# Minibinder design against Lentzea phosphoglycerate mutase

The target is phosphoglycerate mutase from Lentzea.

Target sequence: MDVILVRHGHDVRCSPLRPLSATGSMQARAAALWLAEQEPTELWSGTLARAAGTAAVISQVAGLPVRGDARLNEIVNDAAAVLPPPRERAVWQFAEGAEDWSSFCVRVAAFLGDLCAGAEGARRVVVVTHSGVFDAVHEVLCGSSGRVEMDVAHTGVTWWRYRPGSPAGTWLLRVHNSTAHLAGAAG

Starting binder: SKDEALFRAAMTYDLDNPAELNGALEILYIFAEDGNDELFNRLADKIKASGPETEEFREILEAYAQ

Co-folded model of the target and the binder:
């Protein structure tokens, strides 16, 4: 089973609702054309508009419906919020009553666990999500303990492959932060 | 169209979930900026019928009416 993570396209951060920018829409189009050639079987997205908007472009080109899942949302949806350095995340307070890093990793792990439980067959799952989720996936799979940051560009592609096995499955990281689909667009 | 794919996704959102409600409001804003009156009105009607009325929703409606 392939799990293909895609960061949402560039968004208008000064807008409270953070829609895709014109650049973000062009990035999403380029990613959609490349991803459609990979013959994906499923398309998942976080439910925030910047992720759903990127997934909608992929949906049009690949002919796959968008499956929304709030477990794929960024840890904080405040346009002013910035992820702290990896070492600080375990104790970081984003806001009173806000989700902490541990709870964030738990919901990302739950999403991956559900995919792995259904990992039979030739599944190639595209997951449109946010930069924090890339770090959380690495932490869940590799036990990074807040020591790794997964630098990823808007519409950057990180391709994991899950191989079921006994006593447990294994994960292959094929590529991190591929932006090859943007090379022709940038000119 | 992209707006139609967004609309279909938003129709599946659970508006009692704050994260999914916020996503639906963000999509509503996209329809306003695109000038897509049909999908804007249809999504706004779902939010009015199924979700809590928030200050953010009211602000989007006010901006759109101008």
């Amino acid at each position: 089973m392939d799990v293909i993570l895609v960061r949402h396209g560039h968004d208008v951060r000064c807008s409270p609702l953070r829609p895709l920018s014109a650049t973000g829409s062009m990035q999403a189009r380029a990613a959609a054309l490349w991803l459609a050639e990979q013959e994906p079987t499923e398309l998942w997205s976080g439910t925030l508009a910047r992720a759903a908007g990127t997934a909608a472009v992929i949906s049009q080109v690949a002919g796959l419906p968008v499956r929304g899942d709030a477990r794929l949302n960024e840890i904080v949806n405040d346009a002013a919020a910035v992820l702290p350095p990896p070492r600080e995340r375990a104790v970081w307070q984003f806001a009173e009553g806000a989700e902490d890093w541990s709870s964030f990793c738990v919901r990302v792990a739950a999403f991956l666990g559900d995919l792995c439980a259904g990992a039979e067959g030739a599944r190639r799952v595209v997951v449109v999500t946010h930069s924090g989720v890339f770090d959380a996936v690495h932490e869940v799979l590799c036990g990074s303990s807040g020591r790794v940051e997964m630098d990823v560009a808007h519409t950057g592609v990180t391709w994991w492959r899950y191989r079921p096995g006994s006593p447990a499955g294994t994960w292959l990281l094929r590529v991190h932060n591929s932006t090859a689909h943007l090379a022709g667009a940038a000119g | 169209s992209k707006d139609e794919a967004l609309f279909r996704a938003a129709m599946t959102y659970d508006l009692d979930n704050p994260a999914e409600l916020n996503g639906a409001l963000e999509i509503l804003y996209i329809f306003a900026e695109d000038g897509n009156d049909e999908l804007f009105n249809r999504l706004a009607d779902k939010i009015k019928a199924s979700g809590p009325e928030t200050e953010e929703f009211r602000e989007i409606l006010e901006a759109y009416a101008q």

All structures and binding effects here are computed, not measured.

## The patch around target Thr47

The first candidate, p.Glu20Tyr, replaces a glutamate in binder helix 2 that rests on target Thr47 and Ala70. It is predicted to bind more tightly and becomes the working design. The tyrosine keeps those contacts, reaches target Asp69 and hydrogen-bonds to the Ala70 backbone, probably benefiting from a broad ring with a polar tip.

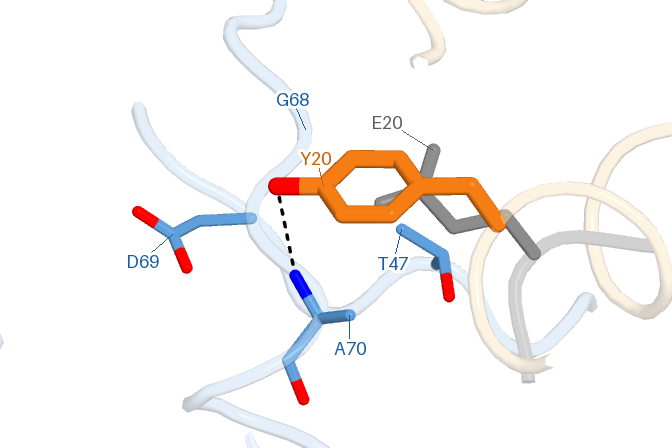
Binder p.Glu20Tyr beside target Thr47, Gly68, Asp69 and Ala70, with the old side chain gray, the new one orange and target residues blue. Here and below, any dashes link polar atoms that lie close in one sampled model; the description keeps to bonds found in a majority of the models.

The substitution p.Tyr13Phe removes the hydroxyl from a binder loop residue lying against target Thr47. Binding is predicted to be much weaker, so Tyr13 stays. No reliable pose emerges. The hydroxyl seems important, although ring packing alone does not explain why.

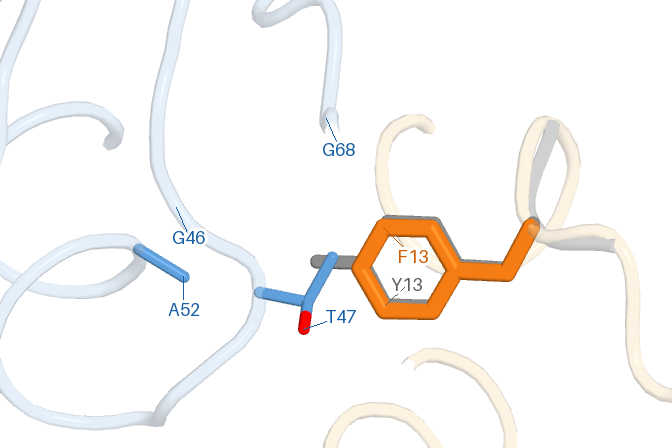
Binder p.Tyr13Phe overlaid on the earlier pose, near target Thr47 and Ala52.

## Along binder helices 1 and 2

In binder helix 1, p.Ala5Asn changes a residue that touches target Ala56. This candidate is predicted to bind far more weakly and is dropped. Its placement is uncertain, but a polar amide may be costly to bury against a methyl group.

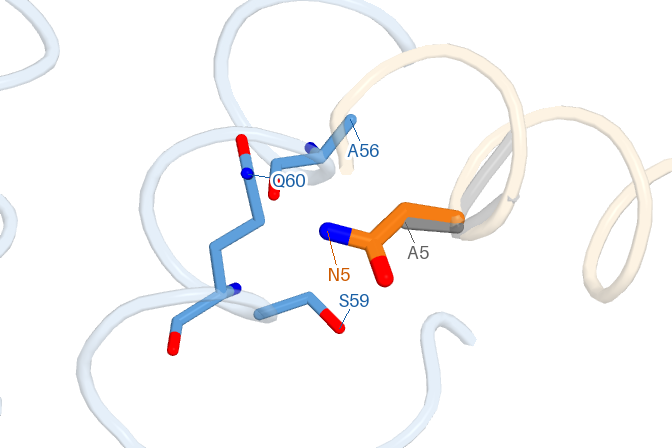
Binder p.Ala5Asn on the earlier pose, with target Ala56, Ser59 and Gln60.

Binder Glu26, which lies against target Leu17 and Ala49 and hydrogen-bonds to the Ala49 backbone, is the site of p.Glu26Met. Predicted binding weakens sharply, and the glutamate stays. The complex cannot be modelled with confidence; methionine presumably offers packing but cannot replace the carboxylate's hydrogen bond.

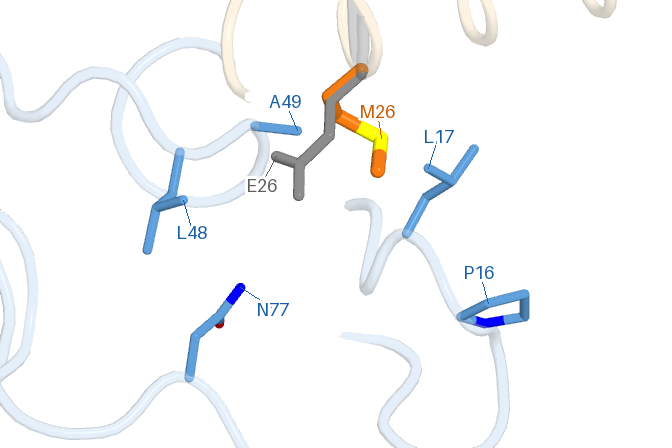
Binder p.Glu26Met on the earlier pose, near target Leu17, Ala49 and Asn77.

With p.Tyr20Leu, the binder gives up the ring that covers target Thr47, Asp69 and Ala70 and bonds to the Ala70 backbone. The candidate is predicted to bind much more weakly and is set aside. No convincing pose is found. Leucine lacks the reach and polar end of both tyrosine and glutamate, which may be what it is missing here.

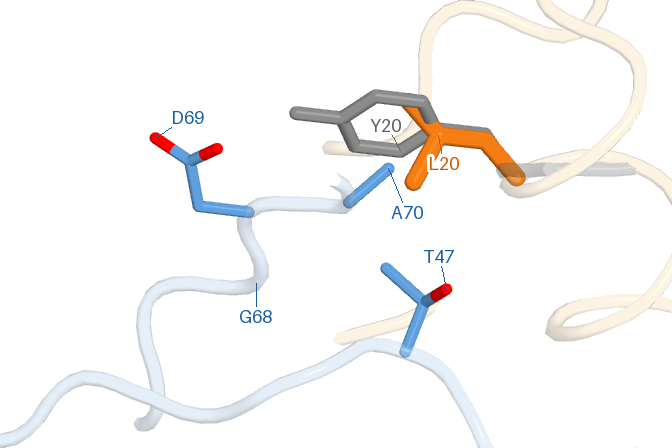
Binder p.Tyr20Leu on the earlier pose, beside target Thr47, Asp69 and Ala70.

One candidate combines p.Tyr13Met, p.Tyr20Asp and p.Asn36Glu. Both binder tyrosines touch target Thr47, while the loop residue Asn36 has no lasting target contact. Far weaker binding is predicted, and none of the substitutions is kept. The pose is unresolved. Losing both tyrosines is a plausible cause, but the individual effects cannot be separated.

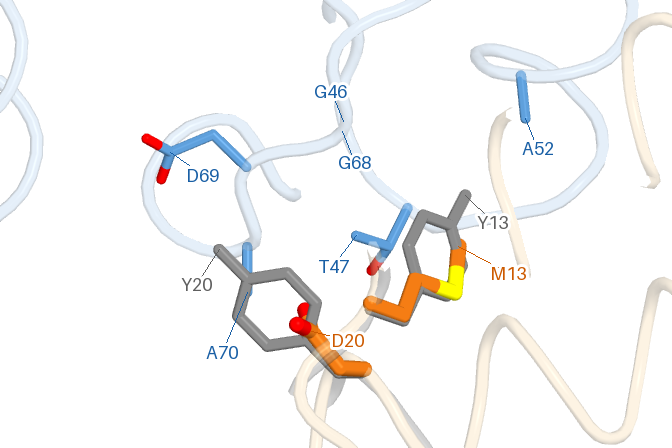
Binder p.Tyr13Met and p.Tyr20Asp on the earlier pose, around target Thr47, Gly68 and Ala70.

Back in helix 1, p.Ala9Tyr enlarges a binder residue that sits on target Val66. It is predicted to bind far more weakly, leaving the working design unchanged. With no dependable pose to inspect, the likeliest reading is that a long, rigid aromatic side chain does not fit.

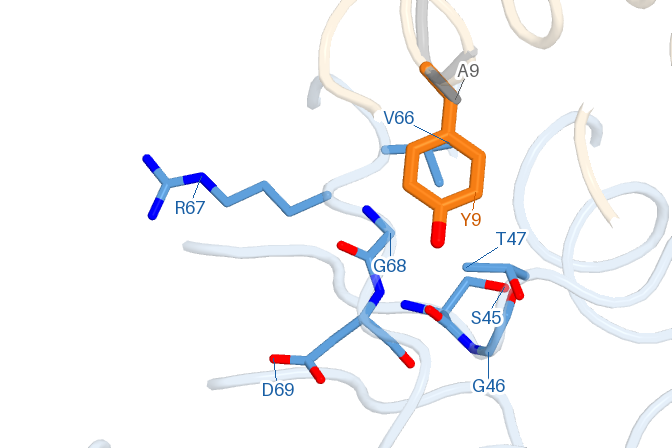
Binder p.Ala9Tyr on the earlier pose, near target Thr47, Val66 and Gly68.

## The start of binder helix 2

Binder Ala19 hydrogen-bonds through its backbone to target Thr47, and p.Ala19Gly removes its methyl group. Tighter binding is predicted, and this becomes the working design. Gly19 keeps that bond and adds one to target Asn73. Binder Tyr13 now bonds to the Thr47 backbone, while binder Tyr20 settles against target Gly68 and moves its backbone bond there from Ala70. The missing methyl may let this end of the helix sit closer.

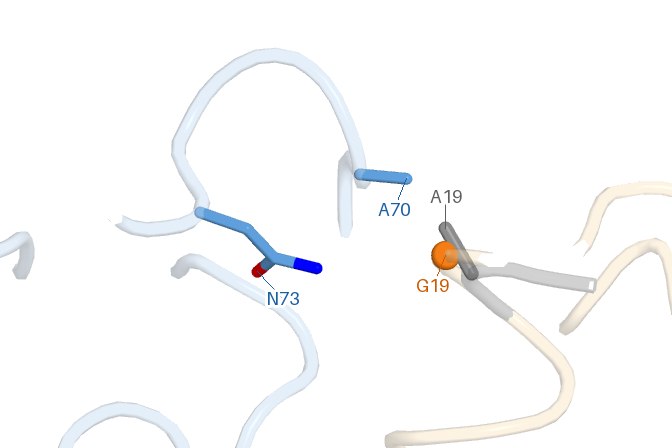
Binder p.Ala19Gly beside target Ala70 and Asn73.

The substitutions p.Tyr13Asn, p.Gly19His and p.Tyr20Thr together alter the binder residues gathered on target Thr47, which also reach target Gly68 to Ala70 and Asn73. The combination is predicted to bind much more weakly and is discarded. Its binding mode is uncertain. Shortening the tyrosines and adding bulk at position 19 could each contribute.

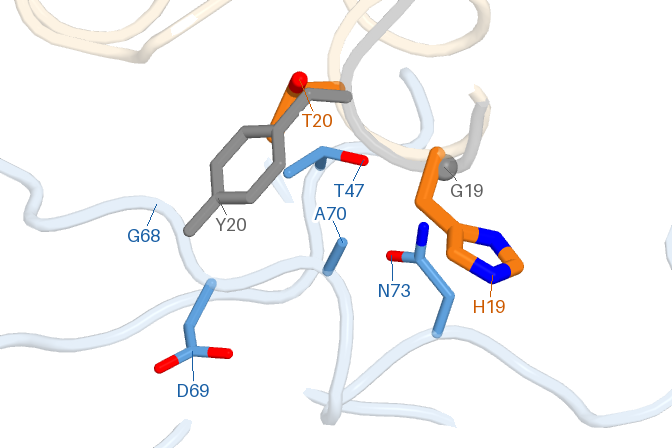
Binder p.Gly19His and p.Tyr20Thr on the earlier pose, near target Thr47, Ala70 and Asn73.

## Target Ala56 and the Leu17, Leu48 and Ala49 patch

In p.Ala5Arg, a long, charged side chain replaces the binder methyl facing target Ala56. Predicted affinity falls steeply, so Ala5 remains. No trustworthy pose results. As with asparagine, a polar group probably suits this close, nonpolar contact poorly.

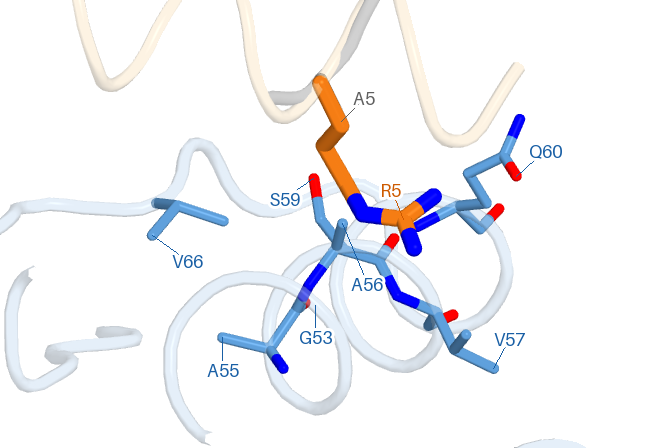
Binder p.Ala5Arg on the earlier pose, near target Ala56, Ser59 and Gln60.

By now binder Glu26 touches target Leu17, Leu48 and Ala49 and hydrogen-bonds to Asn77 and the Ala49 backbone; p.Glu26Gln turns its carboxylate into an amide. This candidate is predicted to bind far more weakly and is not kept. It has no well-defined pose. Because the shape hardly changes, the site appears to need the negative charge or both acceptor oxygens.

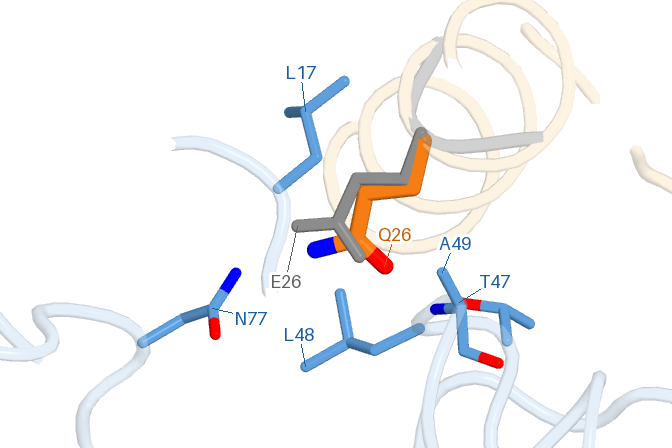
Binder p.Glu26Gln on the earlier pose, with target Leu17, Ala49 and Asn77.

At the same position, p.Glu26Arg reverses the charge facing target Ala49 and Asn77. The prediction is much weaker binding, and Glu26 is retained. The model cannot place this binder reliably. Arginine is larger and donates hydrogen bonds, whereas the site seems to want an acceptor.

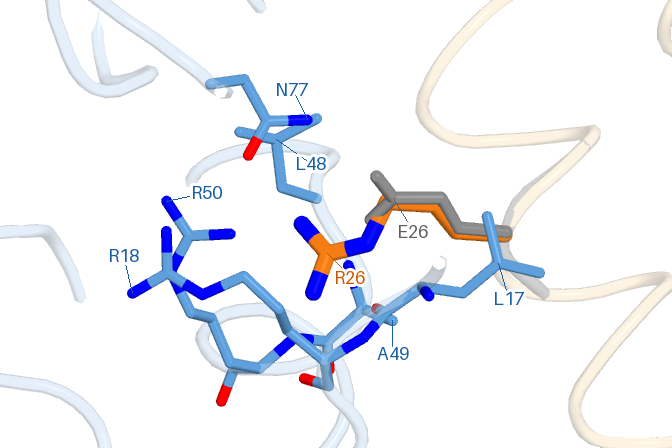
Binder p.Glu26Arg on the earlier pose, near target Arg18, Ala49, Arg50 and Asn77.

One helical turn earlier, p.Asn22Gln lengthens a binder side chain that only grazes target Leu48. It is predicted to bind more tightly and takes over as the working design. Gln22 rests against Leu48, likely thanks to its extra methylene. The gain comes even though binder Tyr13 loses its bond to the target Thr47 backbone.

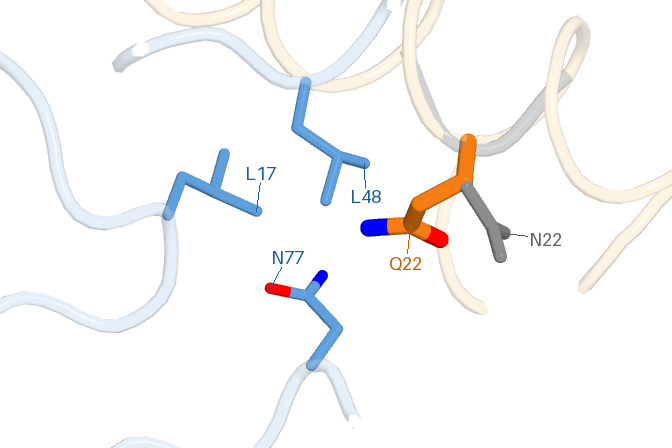
Binder p.Asn22Gln with target Leu17, Leu48 and Asn77.

## Binder helix 1

The substitutions p.Lys2Val, p.Arg8Glu and p.Ala9Leu come together. Binder Lys2 leans on target Ala56, Arg8 makes no consistent contact, and Ala9 touches target Val66. The candidate is predicted to bind more tightly, and all three carry forward. Val2 meets target Val57, Leu9 spans target Ala52 and Val66, and Glu8 stays clear of the target. Binder Tyr13 also regains its bond to target Thr47. Better hydrophobic packing is a likely reason, though no single substitution can be credited.

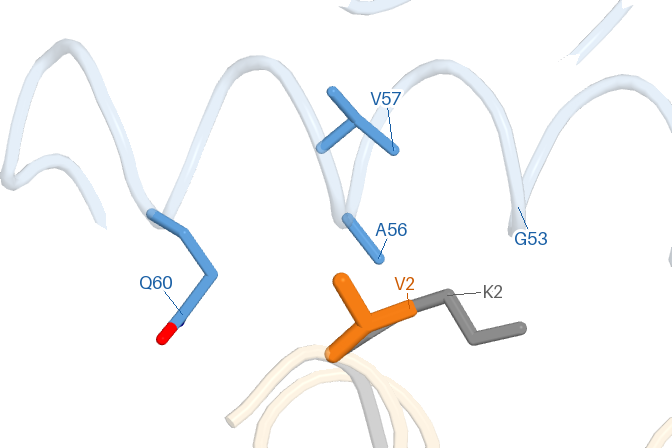
Binder p.Lys2Val near target Gly53, Ala56, Val57 and Gln60.

With p.Ala5Val, the binder residue on target Ala56 gains a branch. Predicted binding is about the same, and the working design keeps alanine. Valine additionally touches target Ser59 and Gln60, so a small nonpolar side chain seems to fit, although the added contact brings no clear benefit.

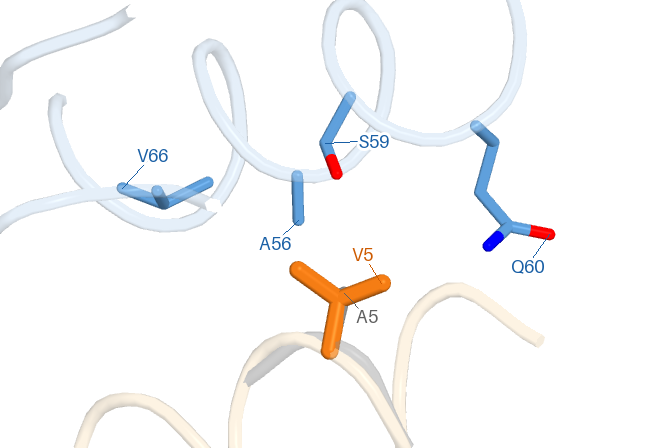
Binder p.Ala5Val with target Ala56, Ser59, Gln60 and Val66.

Binder Asp3 has no persistent target contact, and p.Asp3Ala removes its charge. The candidate is predicted to bind about as tightly and is not adopted. Alanine also stays off the target, which probably explains the indifference.

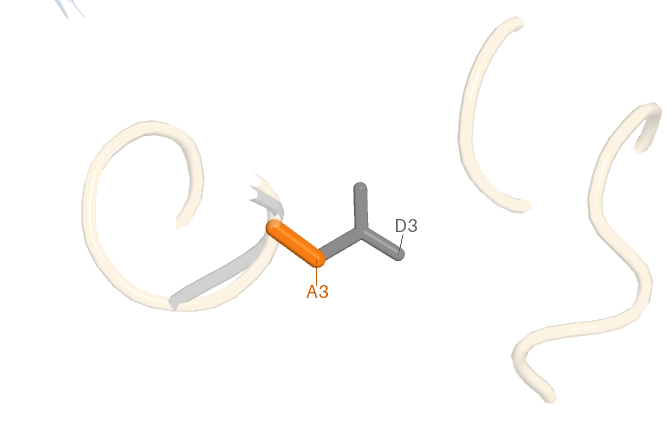
Binder p.Asp3Ala, with no target residue close enough to draw.

## Binder helix 4

Near the binder's C terminus, p.Ala65Asp adds a charge at a position that does not regularly meet the target. Predicted affinity is essentially unchanged, so Ala65 stays. The aspartate finds no partner on the target and presumably remains in solvent.

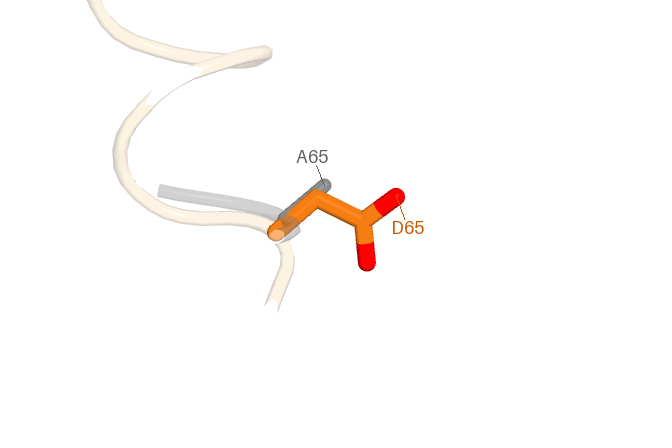
Binder p.Ala65Asp, with no target residue near enough to show.

The substitution p.Glu56Ala shortens a binder residue that just brushes target Leu17. It is predicted to bind with similar strength, and the glutamate is kept. Alanine loses the glancing contact, suggesting that it contributes little.

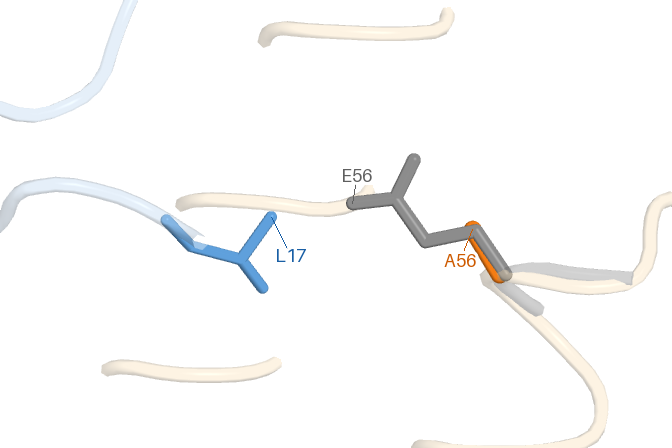
Binder p.Glu56Ala near target Leu17.

## The assembled interface

The best design carries p.Lys2Val, p.Arg8Glu, p.Ala9Leu, p.Ala19Gly, p.Glu20Tyr and p.Asn22Gln. It is predicted to bind far more tightly than the starting binder, with a confidently modelled interface.

Final binder: SVDEALFELAMTYDLDNPGYLQGALEILYIFAEDGNDELFNRLADKIKASGPETEEFREILEAYAQ

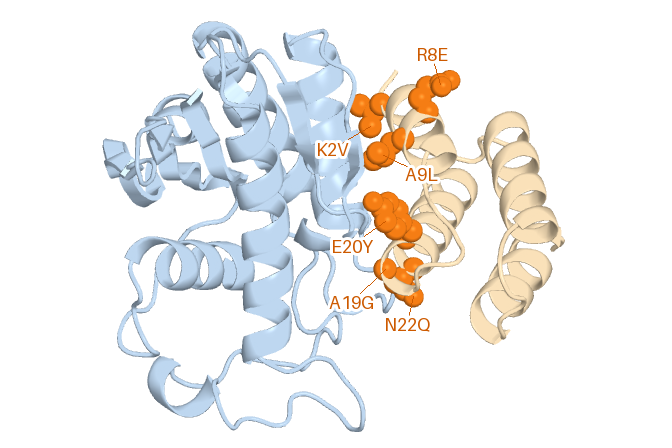
The final complex, with the target pale blue, the binder pale orange and side chains that differ from the start as orange spheres.

## What the target wants from a binder

Around target Thr47 and Gly68 to Ala70, the predictions favor tyrosines at binder positions 13 and 20, combining ring packing with hydrogen bonds to the target backbone. Glycine is preferred to alanine at position 19, whose backbone bonds to Thr47.

At target Ala49 and Asn77, they favor glutamate at binder position 26, over even the similar glutamine. Binder Gln22 covers target Leu48, Ile30 meets target Ala49, and Tyr29 and Ile60 rest on target Leu17, though those last three positions are untested.

Target Ala52, Ala56, Val57 and Val66 appear to suit aliphatic side chains on binder helix 1: alanine or valine at position 5, the untested Leu6, and Val2 and Leu9, which are supported only as part of a combination.

The predictions argue against asparagine or arginine at binder position 5, tyrosine at 9, phenylalanine at 13, leucine at 20, and loss of the carboxylate at 26. The substitutions tried at positions 3, 56 and 65 make little predicted difference.